User: What is the target?

Advisor: It is the dynein light chain Tctex-type 1-like protein of Sipha flava, or possibly one domain of it.

User: Here is the target sequence: MGYLDEENHFDVNEVSDITKDSIEHTIGNQLYQRNMVNKWVNNVIDKSLMRLCQLAKPFKYMMICTILQKNGAGFYVASSCYWDNSTDRKCNVKWENESMYVILTIFGLAF
And here is the starting design, a 63-residue minibinder: EPEVEFALKVKVPKGPLNERLKERIKRLARSVLEERASLVGKSVEEIDFVEDDGRFYAKVKLS
Where does it sit?

Advisor: The binder's first strand lies along the target strand containing M62, I64 and T66, beside a target helix bearing R34, V37 and D46. The binder's first helix covers a largely hydrophobic sheet face that includes target F107 and L109. Every structure here, and every gain, loss or tie, is a computational estimate rather than a measurement.

User: Each step mutates the incumbent, the best binder so far. Does the variant with V10->M and R24->K outperform the start?

Advisor: Yes, it is predicted to, and it becomes the incumbent. On the binder's strand, V10 touches target K60, whereas the longer M10 meets target M62 and I64, a plausible hydrophobic match. On the helix, K24 keeps the salt bridge to target D88 and adds contact with L109. The pose also shifts: binder E3 loses its salt bridge to target R34, while binder E5 gains a backbone hydrogen bond with target Q69. Neither mutation can be credited alone.

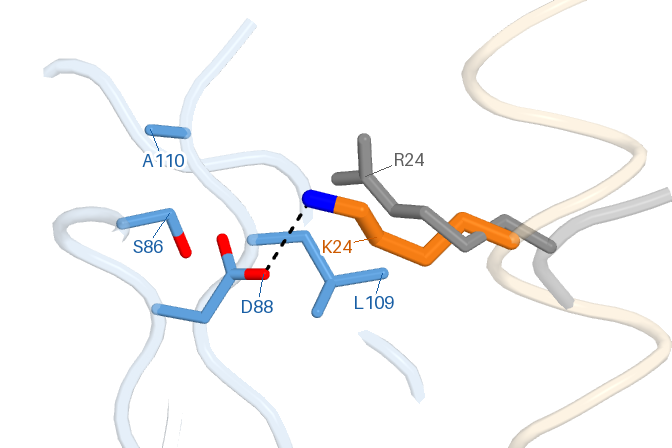
R24->K is shown near target D88 and L109, with the old side chain gray, the new one orange and target residues blue. Dashes in these pictures mark polar contacts in a single prediction; the discussion ignores those that don't recur across predictions.

User: What consequence do E5->H and L28->V have for binding?

Advisor: Predicted binding becomes much weaker, so the incumbent stays. In the binder's opening loop, H5 keeps target Y32 and meets V37, but loses R34 and the backbone bond to Q69. On the helix, V28 keeps target F107 and trades L109 for M62. Either removing an acid beside an arginine or shortening a hydrophobic side chain could be responsible.

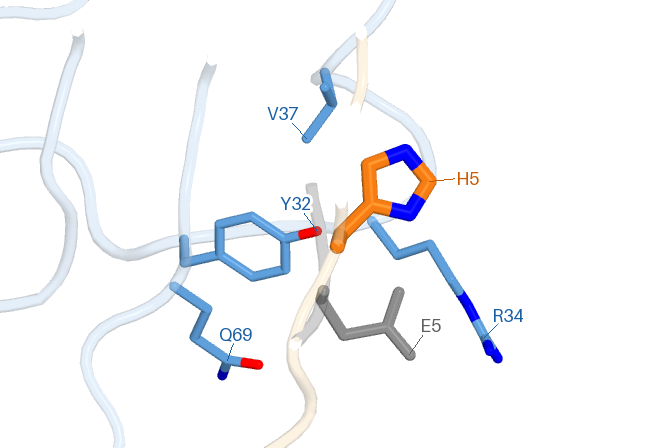
E5->H is shown with target Y32, R34, V37 and Q69.

User: Does P2->T make the association less stable?

Advisor: Yes, the modelled association is less stable, and P2 stays. Both residues only graze target N71 from the binder's opening loop, so the contacts don't explain the loss.

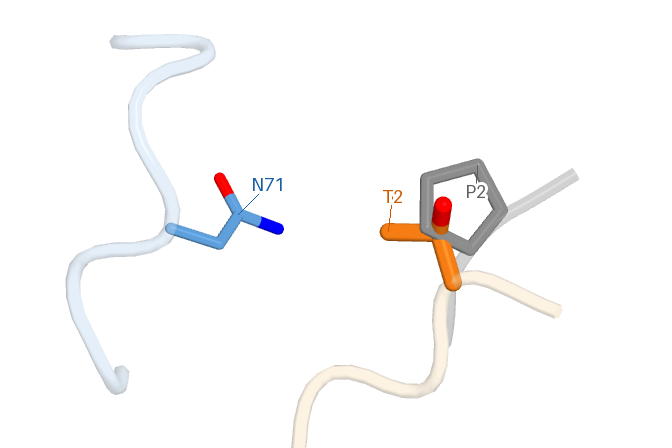
P2->T is shown beside target N71.

User: Does P13->S render the binder less effective?

Advisor: No, it is predicted to be far more effective, and this is the new incumbent. Just past the binder's first strand, P13 rests against target L49, C53, K60 and Y61. Serine keeps only Y61 but hydrogen-bonds to its backbone, including a backbone-to-backbone bond. Binder G15 also gains a hydrogen bond to target K60. Proline lacks a backbone NH and restricts the chain, so replacing it probably lets the strand pairing extend.

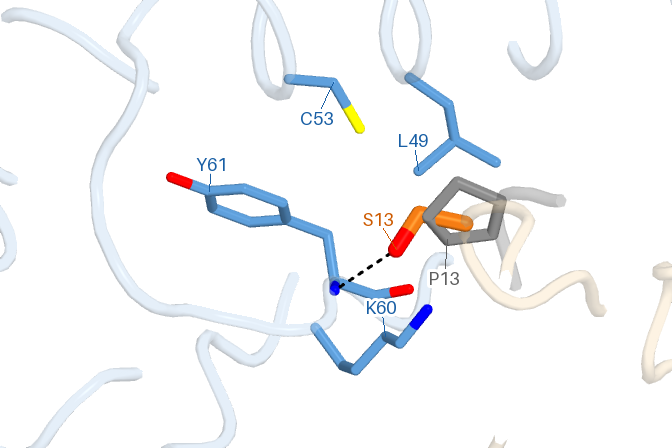
P13->S is shown with target L49, C53, K60 and Y61.

User: Can you tell me whether F6->K, A7->I, L8->I and V40->E damage the interface?

Advisor: Yes, binding is expected to suffer, and none is kept. Binder position 6 leaves target L68 for N38. Binder A7 fits against target V37 and V41 and pairs with the backbone of I67, while I7 loses that bond and sits loosely, perhaps because it is too bulky. Position 8 stays in faint contact, and binder E40 still touches target L68. The blame cannot be assigned to one mutation.

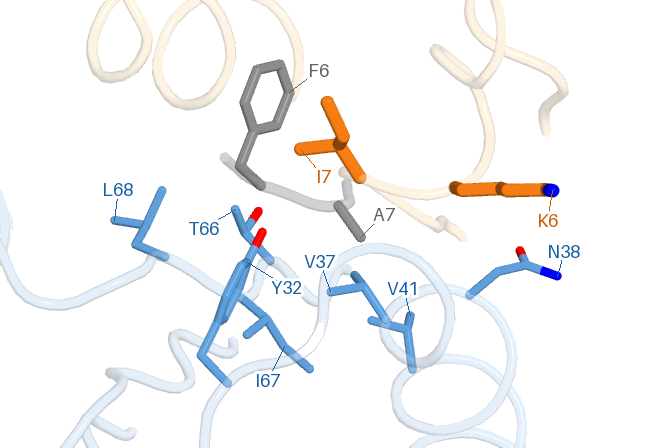
A7->I and F6->K are shown with target V37, N38, V41, I67 and L68.

User: Does a variant with E5->Q, F6->Y, I25->L and L33->F outperform the incumbent?

Advisor: No, they are predicted to perform alike, so the incumbent stays. Binder Q5 replaces the salt bridge to target R34 with a hydrogen bond and keeps the backbone bond to Q69. Binder Y6 still covers target L68 and adds a backbone hydrogen bond to Y32. On the helix, L25 retains target M62 and L109, and F33 meets target I64 more fully. These mostly conservative exchanges seem to preserve the important contacts.

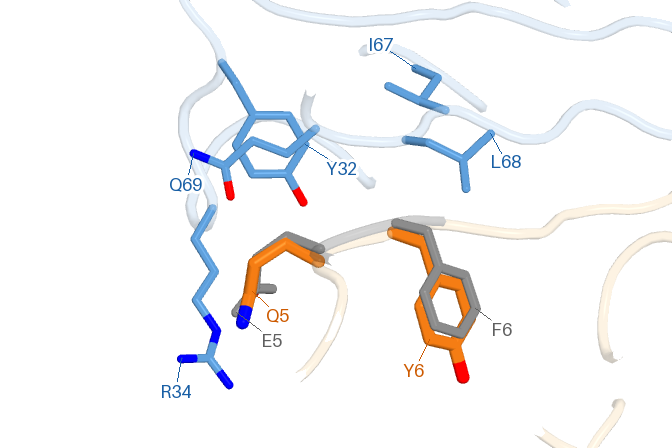
E5->Q and F6->Y are shown with target Y32, R34, L68 and Q69.

User: What does V4->P do to binding?

Advisor: Computed binding is essentially unchanged, and the mutation is not adopted. This loop position moves from target L68 to N71. Binder E5 gains another hydrogen bond to target Q69, while binder V40 loses target L68, possibly an even trade.

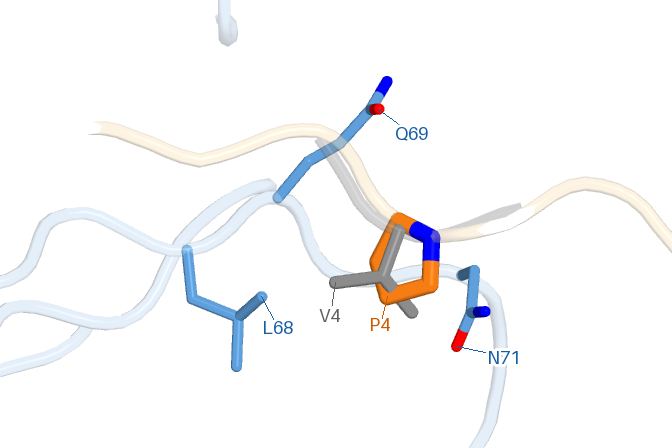
V4->P is shown with target L68, Q69 and N71.

User: Does E5->D destabilize the association?

Advisor: No, predicted stability is about the same, and E5 stays. The shorter aspartate loses the salt bridge to target R34, but hydrogen-bonds to Y32 and keeps the backbone bond to Q69. That salt bridge therefore appears dispensable.

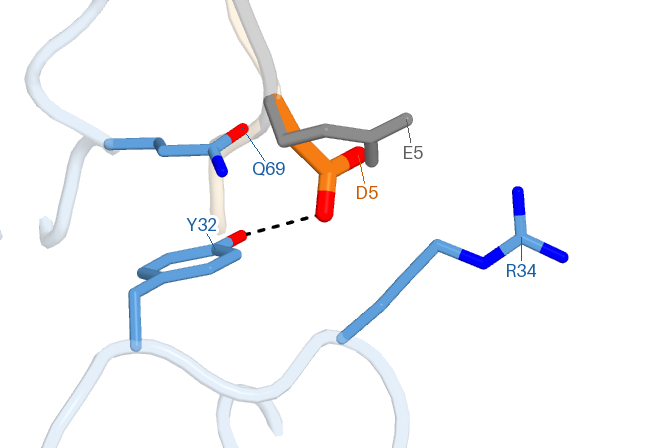
E5->D is shown with target Y32, R34 and Q69.

User: Is the binder less effective with E5->D, A7->L, L8->I and V40->A?

Advisor: Yes, it is modelled as less effective, and the set is dropped. Binder D5 keeps its bonds to target R34 and Q69 but loses Y32. On the strand, L7 retains alanine's contacts and adds target N38, and I8 settles against target I64 and T66. Binder A40 hardly reaches target L68. Lost cover there or crowding at position 7 might outweigh the added contacts.

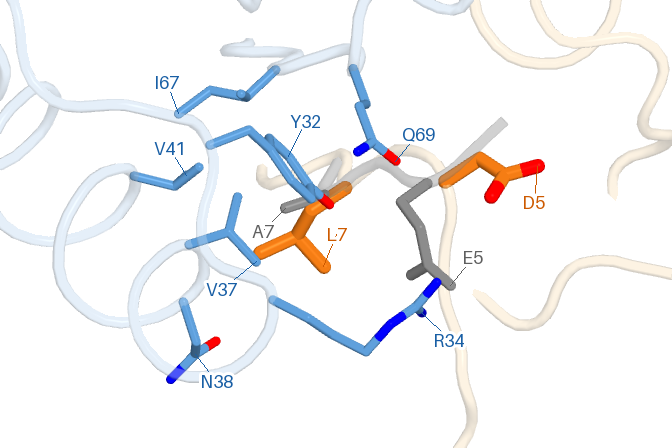
A7->L and E5->D are shown with target Y32, R34, V37, N38 and V41.

User: Would S38->A damage the interface?

Advisor: No, binding is expected to hold, and the incumbent is unchanged. Neither side chain makes lasting contact with the target from this helix position, which fits a neutral result.

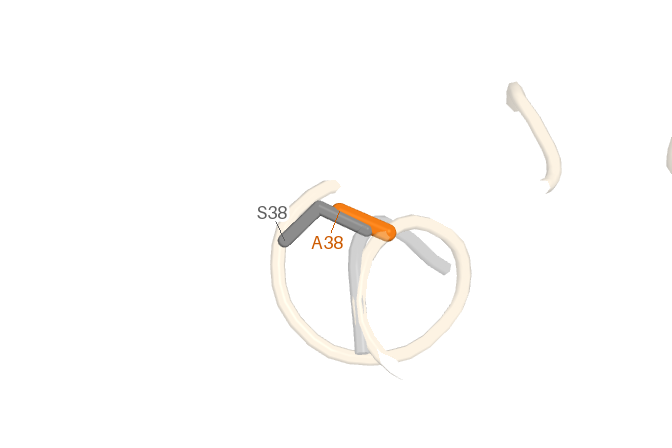
S38->A is shown with no target residue close enough to draw.

User: Do E1->R, E5->D, K11->R and A29->G together beat the incumbent?

Advisor: No, the two perform alike in the predictions, and the incumbent remains. Position 1 stays clear of the target, while binder D5 keeps glutamate's contacts and adds a hydrogen bond to target Y32. On the strand, R11 retains the salt bridge to target D46 and the backbone bond to M63. It loses the hydrogen bond to target N42, but binder K9 gains one, perhaps compensating. On the helix, G29 has little contact left with target M62.

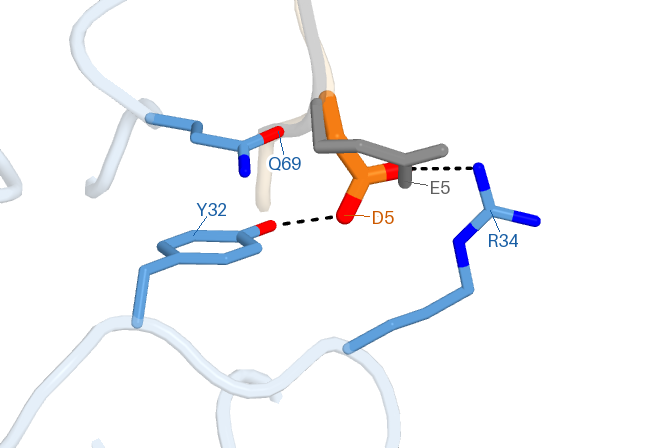
E5->D is shown beside target Y32, R34 and Q69.

User: What is the consequence of A7->D with L8->I?

Advisor: Predicted binding becomes weaker, so the pair is rejected. Binder D7 keeps the backbone bond to target I67 but loses V37 and V41, whose hydrophobic surface probably suits a charge poorly. Binder I8 leans on target T66, while binder E5 comes away from target Y32 and Q69.

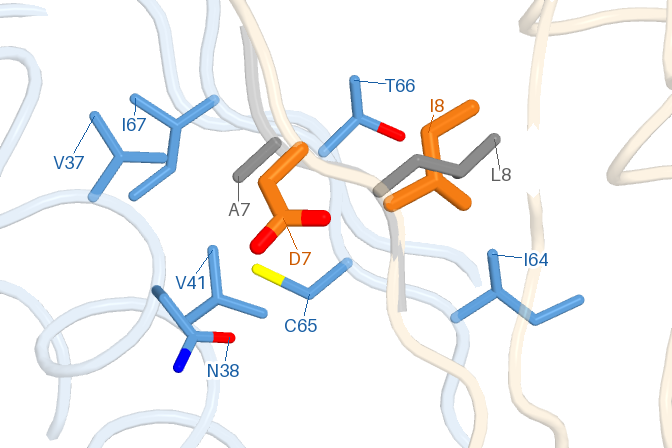
A7->D and L8->I are shown with target V37, V41, T66 and I67.

User: Do F6->I and A7->D make the complex less stable?

Advisor: Yes, it is computed to be far less stable, and neither is kept. Binder position 6 moves from target L68 to T66. This time D7 loses the backbone bond to target I67 as well as close contact with the two valines, and binder E5 again leaves target Y32 and Q69. This end of the strand seems to come unpaired, which may explain the larger loss.

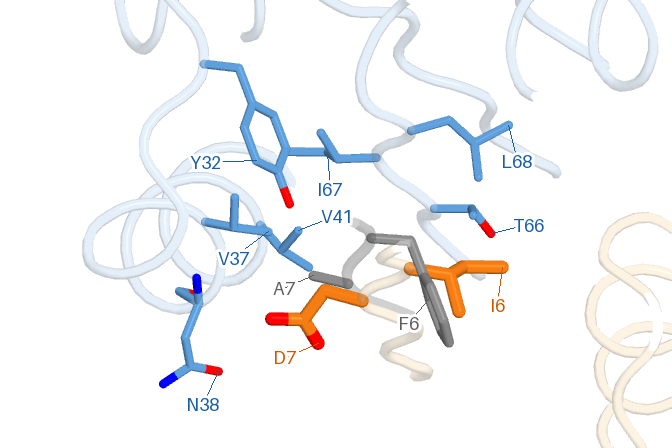
A7->D and F6->I are shown with target V37, V41, T66, I67 and L68.

User: Do E3->R and A29->L leave the binder less effective?

Advisor: Yes, it is predicted to be much less effective, and the incumbent stands. Loop position 3 only brushes target N71 either way. On the helix, L29 adds target I64 to alanine's contact with M62, yet binder A7 loses target V41 and binder K11 loses its hydrogen bond to target N42. Leucine may wedge the interface out of place, though the charge reversal cannot be excluded.

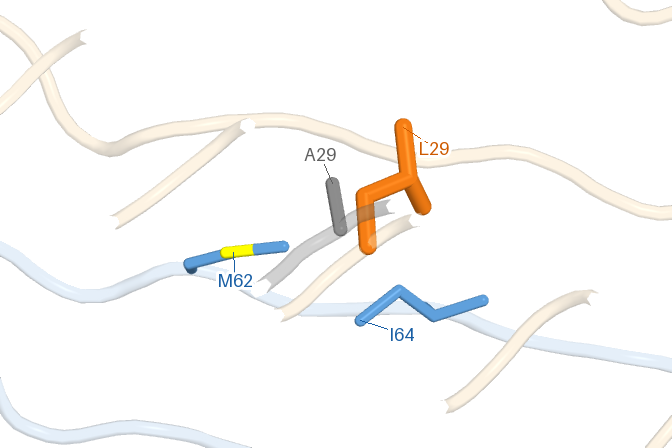
A29->L is shown with target M62 and I64.

User: Can you say whether E1->S, V4->P, L8->I and R36->N harm the interface?

Advisor: No, they are expected to benefit binding, and all four enter the incumbent. Position 1 remains free of steady contact. Binder P4 keeps target L68 and adds Q69 and N71, and I8 sits against target T66, which leucine only skims. On the helix, R36 touches target I103 and hydrogen-bonds to T105, whereas the shorter N36 bonds to target T66. A closer fit around T66 may help, but no mutation is isolated: V4->P alone is neutral, and L8->I also appears in losing sets.

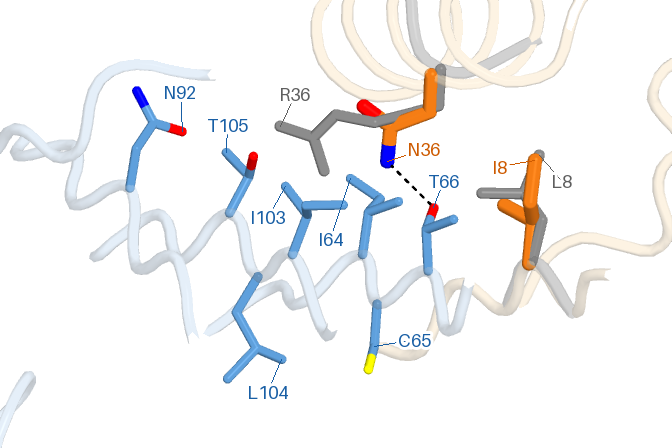
R36->N and L8->I are shown with target I64, T66, I103 and T105.

User: Does the variant with I8->L, M10->I, K11->R and R20->Q outperform this incumbent?

Advisor: No, it is predicted to underperform and is discarded. Binder L8 loosens from target T66, while I10 still meets target M62 and I64. Binder R11 keeps the salt bridge to target D46 and reaches L49, but loses the hydrogen bond to N42. On the helix, Q20 gives up faint contact with target A110 and F111. The opening loop also sheds contacts, so the cause may be distributed.

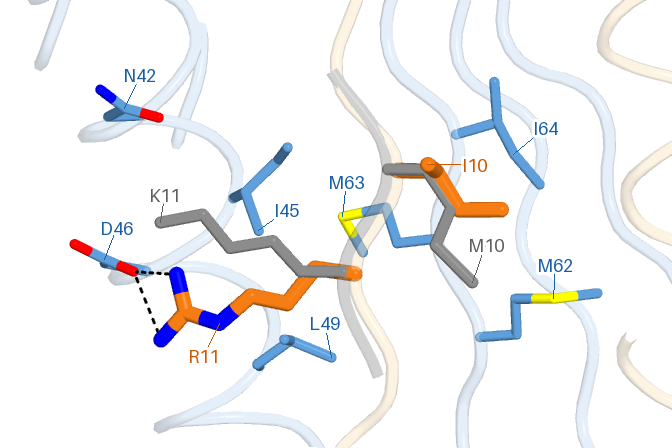
K11->R and M10->I are shown with target N42, D46, L49, M62 and I64.

User: Which design is best overall?

Advisor: It carries E1->S, V4->P, L8->I, V10->M, P13->S, R24->K and R36->N. It is predicted to bind far better than the start, with a confidently modelled interface.
Its sequence is: SPEPEFAIKMKVSKGPLNERLKEKIKRLARSVLEENASLVGKSVEEIDFVEDDGRFYAKVKLS

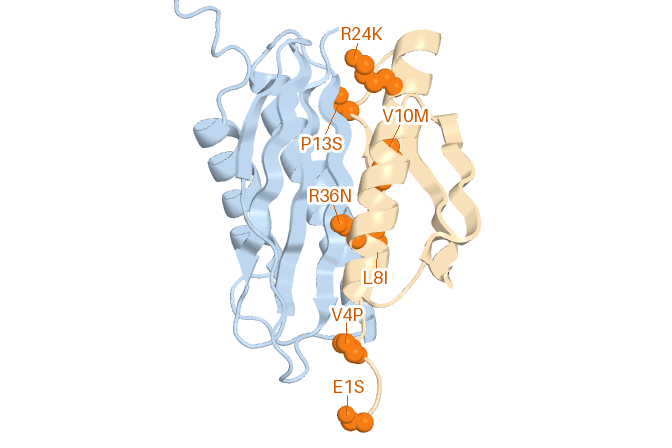
The whole final complex is shown with the target pale blue, the binder pale orange and side chains that differ from the start as orange spheres.

User: What does this target want from a binder?

Advisor: The predictions favor an extended strand pairing, with binder positions 5, 7, 9, 11 and 13 bonded to the backbones of target Q69, I67, C65, M63 and Y61. Serine in place of proline at 13 is the clearest single gain. Along that stretch they favor glutamate, aspartate or glutamine at 5, an aromatic at 6 against target L68, alanine at 7, and a positive charge at 11 facing target D46.

Over the target's sheet, they favor hydrophobic side chains such as binder M10, I25, L28 and V32, with a positive charge at 24 for target D88. Binder I8 and N36 meet target T66 in the best design, though their support, like that for M10, comes from combined mutations.

The predictions argue against threonine at 2 and, less certainly because other mutations accompany them, against histidine at 5, bulk or charge at 7, valine at 28 and leucine at 29.